The target is a polymerase nucleotidyl transferase domain-containing protein from Thermus, or possibly one domain of it, and the binder is a 90-residue miniprotein.

Target sequence: MTREEALAKLTSPEVRSLMERHQVRRLHLVGSHARGEAGEGSDLDLLVEFFPMSPEQHAAAYLGLLLDLEAILGCPVDLLEAGAVVNPFLQESLLRDRQEVYAA

Starting binder sequence: DNAEFWRAHFKKLAIAFALLSAEKNSSRLRKHFRKMKKRYEEFVEDNDDEDEEDLEILELFREIDFVFENGGPPIVYFDENGRLQIRFKQ

Modelled complex:
Amino acid sequence: MTREEALAKLTSPEVRSLMERHQVRRLHLVGSHARGEAGEGSDLDLLVEFFPMSPEQHAAAYLGLLLDLEAILGCPVDLLEAGAVVNPFLQESLLRDRQEVYAA
Amino acid sequence: DNAEFWRAHFKKLAIAFALLSAEKNSSRLRKHFRKMKKRYEEFVEDNDDEDEEDLEILELFREIDFVFENGGPPIVYFDENGRLQIRFKQ
């Protein structure tokens, strides 16, 4: 899937509904798709930020969103959260490459 | 604090993966679980406080990973204290 195809799918009404359902504050496209470097079979890497919630609600929203996105997009998704990324090189790379696709 | 929040979050995710594996043990579910396990391992490695709960959660991830690898549905139940238990068939 190309960068342009990914952006088109991620800005669809169906994905917008998922963002609202799972209390997503922001969603970014990251990784090889964001850089236009994705090969065939590459996971679609997304960086998500949720509105504040309890750890229990947060875990449910994370897993629910992951599974719903894969079902709607029909491709493998890797869902990342900046607060859980402790590797400073990875964190810097995600912030550099990110392309916003949703903001509440 | 922030570490306590993420620790609780990772623990709840591990439990959710265990419950889903009882319904469906798919290669996609196993792949997601292993990514989450790796992220938690990195979280623990970078975390200076060396909390005893980190070791308990690491062991929980290892038990669930072993269930995924050995095939067949795990036996998943809540004990008399409300704690999640995961067992293999022998």
């Amino acid at each position: 899937m190309t960068r342009e195809e990914a952006l088109a799918k991620l800005t669809s009404p169906e994905v917008r509904s998922l963002m609202e359902r799972h209390q997503v504050r922001r969603l970014h496209l990251v990784g090889s798709h964001a850089r236009g470097e994705a090969g065939e079979g590459s996971d679609l890497d997304l960086l998500v930020e949720f509105f504040p919630m309890s750890p229990e609600q947060h875990a449910a929203a994370y897993l629910g969103l992951l599974l719903d996105l894969e079902a709607i997009l029909g491709c493998p998704v890797d869902l990342l959260e900046a607060g859980a990324v402790v590797n400073p090189f990875l964190q810097e790379s995600l912030l550099r490459d990110r392309q916003e696709v949703y903001a509440a | 604090d922030n570490a306590e929040f993420w620790r609780a979050h990772f623990k709840k995710l591990a439990i959710a993966f265990a419950l889903l594996s009882a319904e469906k043990n798919s290669s996609r579910l196993r792949k997601h679980f292993r990514k989450m396990k790796k992220r938690y391992e990195e979280f623990v490695e970078d975390n200076d406080d060396e909390d005893e709960e980190d070791l308990e959660i690491l062991e929980l991830f290892r038990e669930i990973d072993f269930v995924f690898e050995n095939g067949g549905p795990p036996i998943v139940y809540f004990d008399e204290n409300g704690r999640l238990q995961i067992r293999f068939k022998q």

The site comprises a largely nonpolar helical face of the target, from Pro55 to Glu70, a neighbouring strand from Val77 to Leu80, and nearby residues including Asp43, Glu81, Gly83, Ala84 and Val86. All structures and outcomes described here come from computation, not from measurement. Each variant is built on the best design so far, called the reference, and compared with it. Replacements always refer to the binder.

## L13E and K35F

Leu13, in the binder's first helix, rests on target Ala59 and Tyr62, while Lys35, in the second, forms salt bridges with target Asp43 and Asp78. With L13E and K35F, predicted affinity falls sharply, and no reliable binding arrangement emerges. Burying a carboxylate and removing a favorable positive charge could each be responsible.

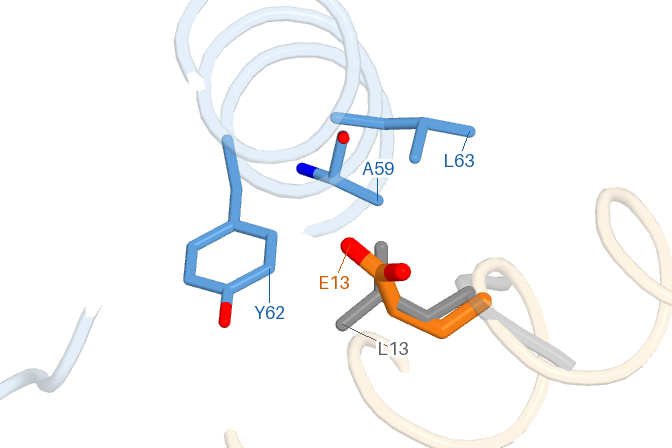
L13E laid onto the reference pose beside target Ala59, Tyr62 and Leu63, with the old side chain gray, the new one orange and target residues blue. In every panel, a dashed line is a polar contact in that particular model; some don't hold up in repeat predictions, and the text doesn't count them.

## K12A

K12A shortens a first-helix lysine that lies against target Glu56. The modelled interface improves, and this variant becomes the reference. Alanine still touches Glu56, although binder Lys35 loses its salt bridge to target Asp78. The contacts do not explain the gain, but alanine's preference for helices may contribute.

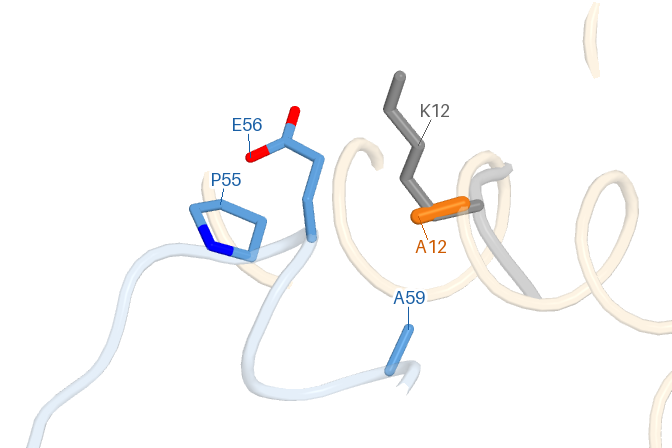
K12A with target Pro55, Glu56 and Ala59.

## F17L

Phe17, further along the first helix, contacts target Leu63. F17L leaves predicted affinity essentially unchanged and is not retained. Leucine reaches the same partner, which suggests that an aromatic ring is unnecessary here.

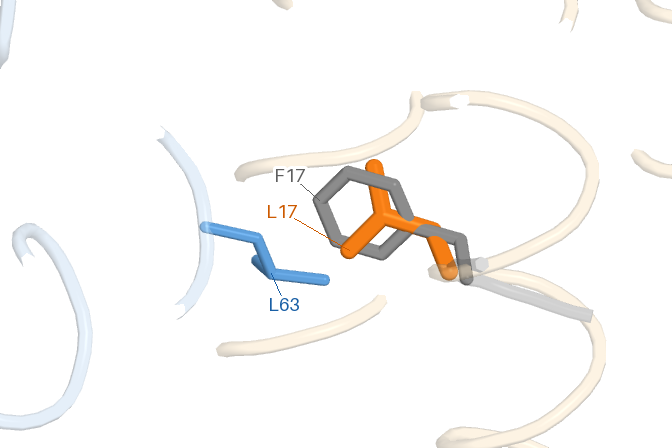
F17L with target Leu63.

## L13A, R39E and F43S

L13A trims the leucine on target Ala59 and Tyr62. In the second helix, R39E replaces an arginine that pairs with target Asp78 and hydrogen-bonds to Tyr62 and the Leu79 backbone, and F43S removes a ring lying on target Val86. The variant is a far poorer predicted binder and cannot be placed with confidence. Lost nonpolar packing and repulsion from Asp78 are both plausible causes.

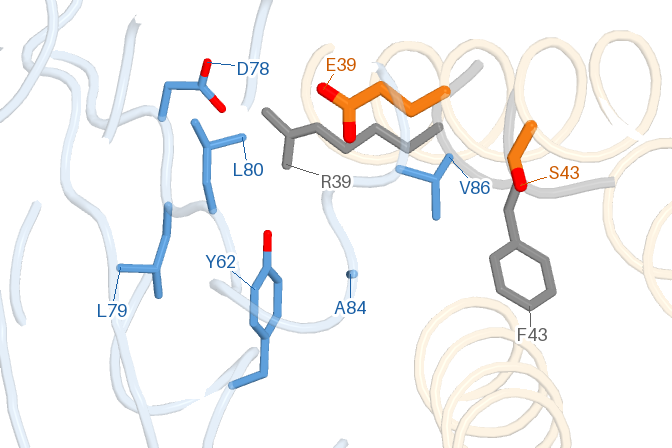
R39E and F43S with target Tyr62, Asp78, Leu79, Leu80, Ala84 and Val86.

## R28K

Arg28, in the second helix, forms a salt bridge with target Glu70. After R28K, predicted affinity is about the same, and arginine stays. The lysine finds no lasting partner, but binder Lys31 now pairs with target Asp43, perhaps in compensation.

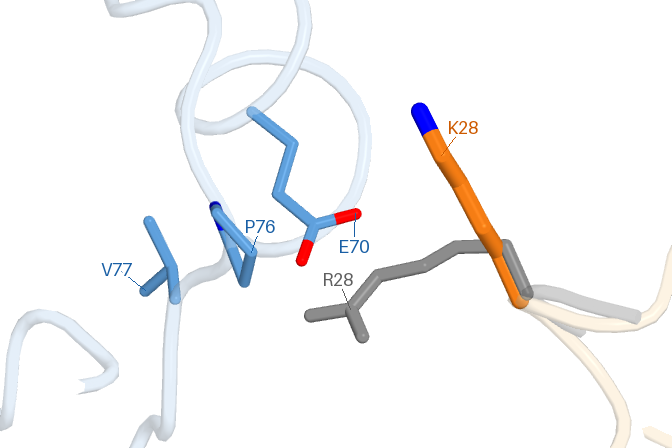
R28K with target Glu70, Pro76 and Val77.

## W6Q and H32F

Trp6, in the first helix, fits against target His58, Glu81, Gly83 and Ala84. His32, in the second, touches target Leu66 and hydrogen-bonds to Glu70. Together, W6Q and H32F are predicted to destabilize the complex severely, leaving no dependable pose. Glutamine lacks the broad indole surface and phenylalanine cannot donate the hydrogen bond, so either may be at fault.

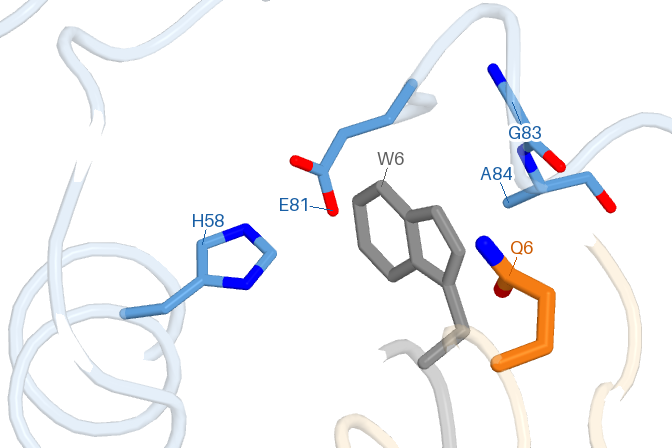
W6Q with target His58, Glu81, Gly83 and Ala84.

## W6N and A16V

W6N places a small amide at the same tryptophan site, and A16V enlarges a first-helix alanine that only grazes target Leu63. Predicted affinity is much lower, again without a credible pose. Loss of the indole is a likely cause, although valine, which suits helices poorly, may share the blame.

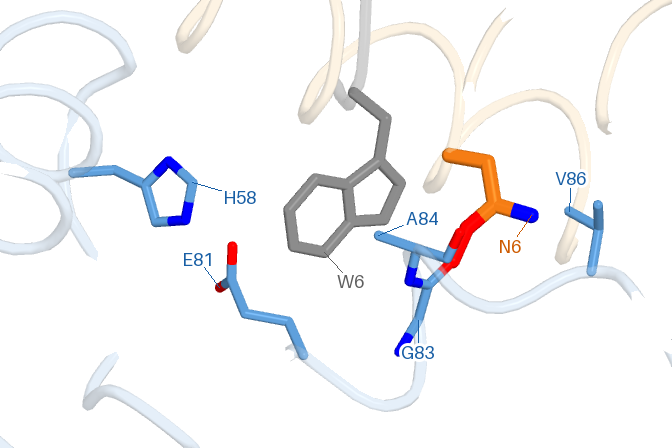
W6N with target His58, Glu81, Gly83, Ala84 and Val86.

## H9F and K31A

His9, in the first helix, contacts target His58 and Ala59 and hydrogen-bonds to Glu81. Lys31 has no persistent partner in the reference. H9F with K31A gives a better predicted binder, and both are carried forward. Phe9 gives up the hydrogen bond but extends its packing to target Tyr62, and binder Lys35 regains its salt bridge with target Asp78. Fuller nonpolar burial probably helps, though neither replacement is tested alone.

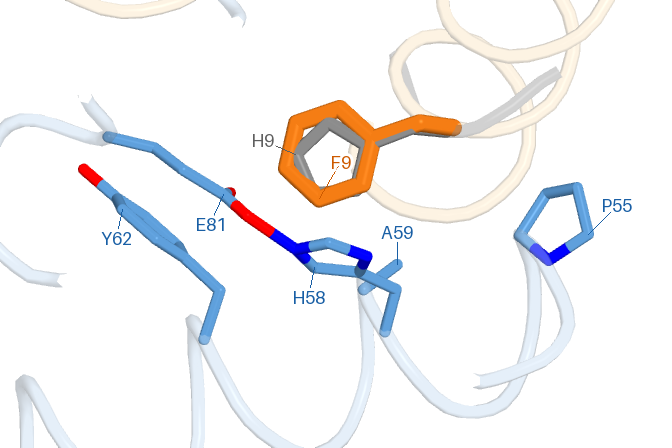
H9F with target Pro55, His58, Ala59, Tyr62 and Glu81.

## R28F and H32N

In the current reference, Arg28 pairs with target Asp43 and Glu70, touches Pro76 and hydrogen-bonds to the Val77 backbone, while His32 still engages Leu66 and Glu70. With R28F and H32N the modelled interface deteriorates. Phe28 lies on target Leu67 and Glu70, and Asn32 keeps only Leu66. Nonpolar contact seems a poor substitute for polar partners at this acidic edge.

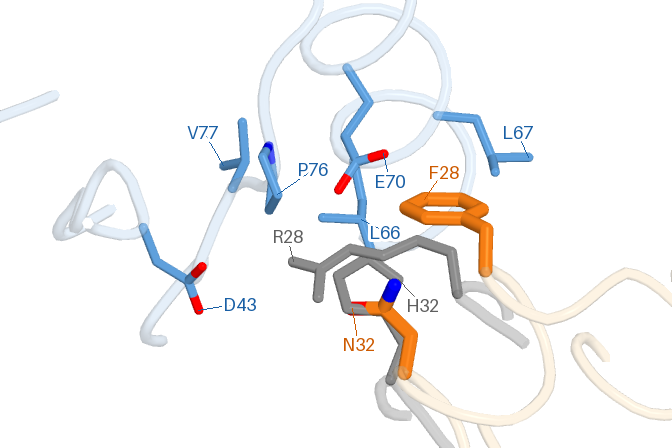
R28F and H32N with target Asp43, Leu66, Leu67, Glu70, Pro76 and Val77.

## F9M, H32L and M36Y

F9M replaces the ring on target His58, Ala59 and Tyr62, H32L removes a hydrogen-bond partner of target Glu70, and M36Y enlarges a second-helix methionine touching target Tyr62. Predicted affinity falls steeply. Met9 loses Ala59 and Leu32 only brushes the target, while Tyr36 hydrogen-bonds to Tyr62 and reaches Leu66. Those additions apparently cannot offset the looser fit elsewhere, or the tyrosine itself crowds the interface.

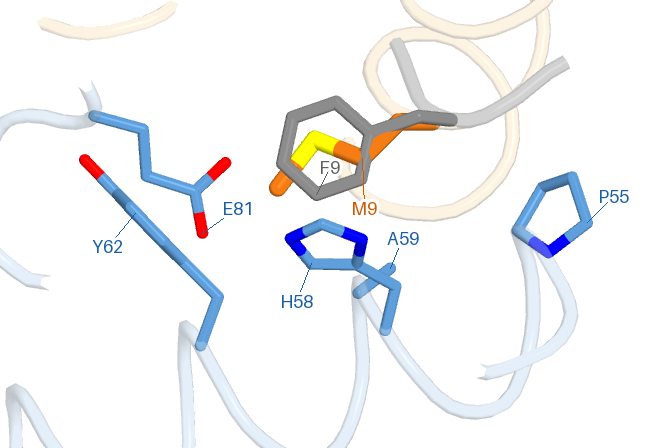
F9M with target Pro55, His58, Ala59, Tyr62 and Glu81.

## F5L and W6Y

Phe5 lies on target Pro55 and His58, next to Trp6 and its contacts with target His58, Glu81, Gly83 and Ala84. F5L and W6Y yield a poorer predicted binder. Leu5 makes no steady contact and Tyr6 retains only Ala84, suggesting that a single ring cannot span the surface that the indole covers.

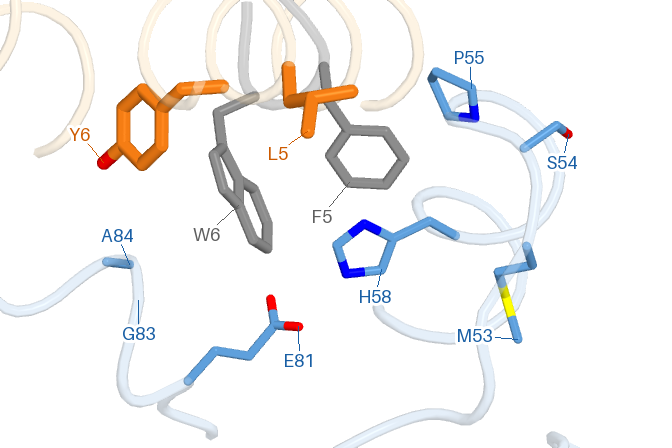
W6Y and F5L with target Met53, Ser54, Pro55, His58, Glu81, Gly83 and Ala84.

## A16L and K89R

A16L lengthens the alanine that skims target Leu63, and K89R alters a loop residue with no regular target contact. Predicted affinity rises, and both enter the reference. Leu16 settles on target Ala59 and Ala60, and binder Leu13 and Leu20 gain contact with target Leu63, although binder Arg39 loses its hydrogen bond to target Tyr62. Since Arg89 remains unengaged, leucine filling the space over the small alanines is the likelier explanation.

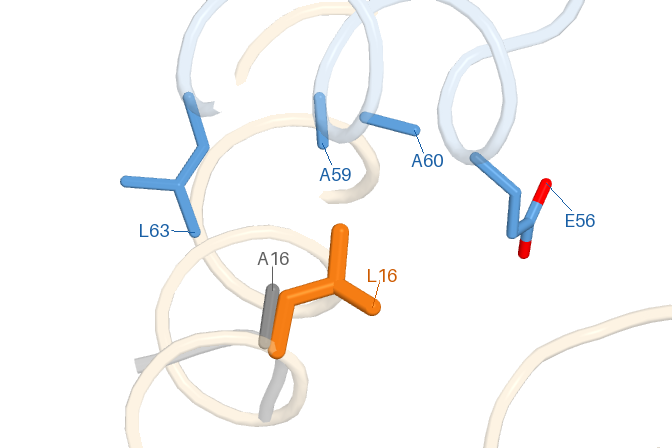
A16L with target Glu56, Ala59, Ala60 and Leu63.

## F5L, K37V and E63Q

F5L recurs, with Phe5 now touching target Ser54, Pro55 and His58. K37V and E63Q change residues in the binder's second and third helices that have no steady target partners. The combination is predicted to stabilize the complex and is adopted. Leu5 barely reaches Pro55 and the other replacements remain out of contact, so the contacts leave the gain unexplained. The result does point to W6Y as the probable cause of the earlier loss with F5L.

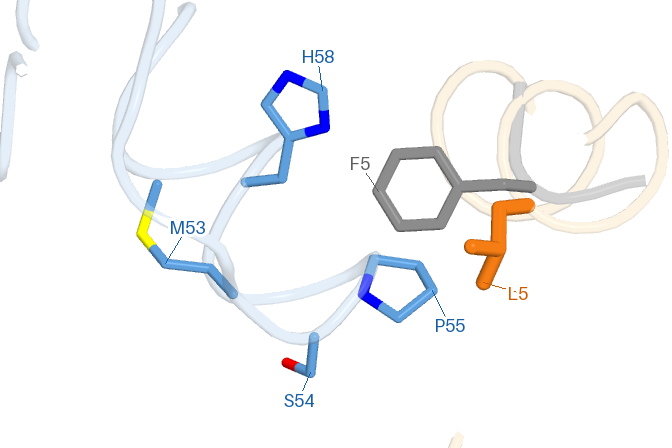
F5L with target Met53, Ser54, Pro55 and His58.

## L13A and R83L

Leu13 now covers target Ala59, Tyr62 and Leu63. Binder Arg83, on the second strand, touches target Pro55 and pairs with Glu56. With L13A and R83L the modelled interface deteriorates markedly. Ala13 keeps only Ala59, Leu83 disengages, and the backbone hydrogen bond from binder Leu84 to target Glu56 disappears. A central cavity and a loosened strand may both contribute.

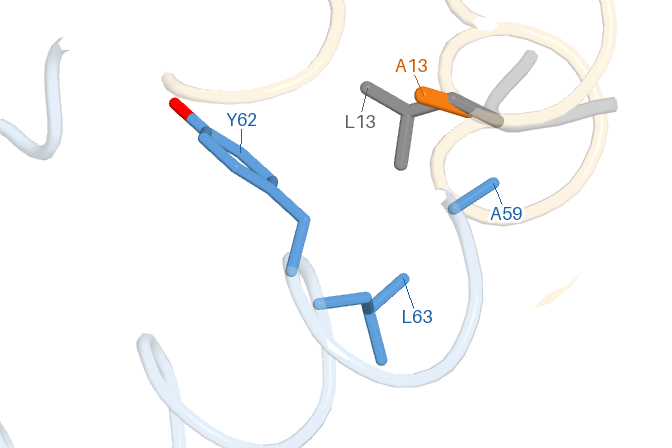
L13A with target Ala59, Tyr62 and Leu63.

## L5Y, A14I and Y40F

L5Y enlarges the leucine that brushes target Pro55, while A14I and Y40F alter positions in the first and second helices that lack steady target contacts. Predicted affinity is far lower. Tyr5 lies on target Ser54 and Pro55 and hydrogen-bonds to His58 and the Met53 backbone, but binder Arg83 and Leu84 lose their polar links to target Glu56. The tyrosine may displace the strand, or the other replacements may disturb the binder's own packing.

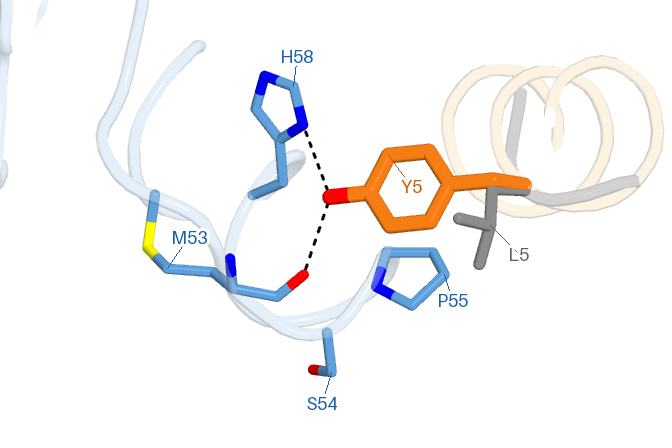
L5Y with target Met53, Ser54, Pro55 and His58.

## F17I

F17I puts isoleucine in place of the ring on target Leu63. Predicted affinity falls, and phenylalanine is kept. Isoleucine still touches Leu63, so the contacts give no clear reason. Because leucine is tolerated here, branching close to the helical backbone may be the difficulty.

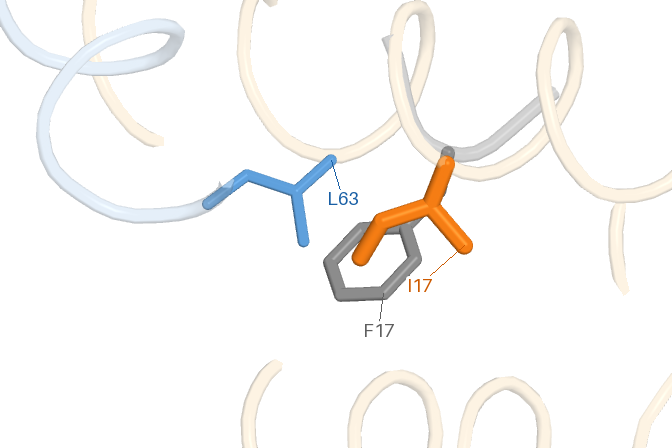
F17I with target Leu63.

## What the target favors

The best design carries F5L, H9F, K12A, A16L, K31A, K37V, E63Q and K89R. It is a far better predicted binder than the start, and its interface is modelled with confidence.

Final binder sequence: DNAELWRAFFKALAILFALLSAEKNSSRLRAHFRKMVKRYEEFVEDNDDEDEEDLEILELFRQIDFVFENGGPPIVYFDENGRLQIRFRQ

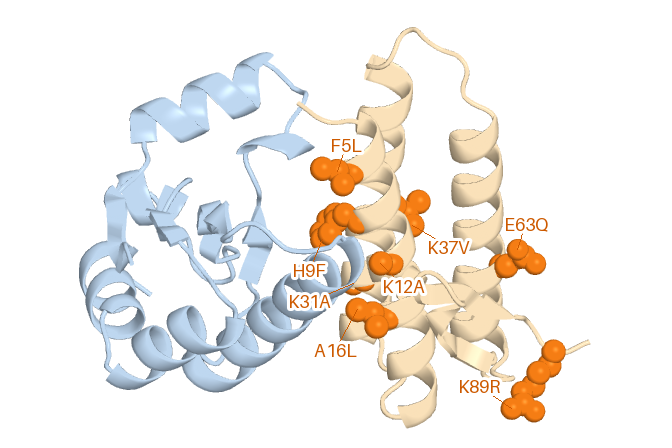
The final complex, with the target pale blue, the binder pale orange and side chains that differ from the start as orange spheres.

The predictions favor a nonpolar first helix laid along the target from His58 to Leu63. Its main positions are Trp6, which reaches across to target Gly83 and Ala84, followed by Phe9, Leu13, Leu16 and Phe17, where leucine also serves. Alanine is preferred to lysine at binder position 12, and position 5 needs little contact.

Around this core, the models favor polar partners for the target's acidic residues. Binder Arg28 (or lysine) and His32 sit near target Glu70, Lys35 and Arg39 meet target Asp43 and Asp78, and Arg83 and the Leu84 backbone hold target Glu56.

The predictions argue against isoleucine at binder position 17. They also disfavor replacing Trp6, shrinking or charging Leu13, and removing those polar partners, although this evidence comes from combined replacements. Added contacts alone do not ensure a better predicted binder, as the variants with tyrosine at positions 5 and 36 illustrate.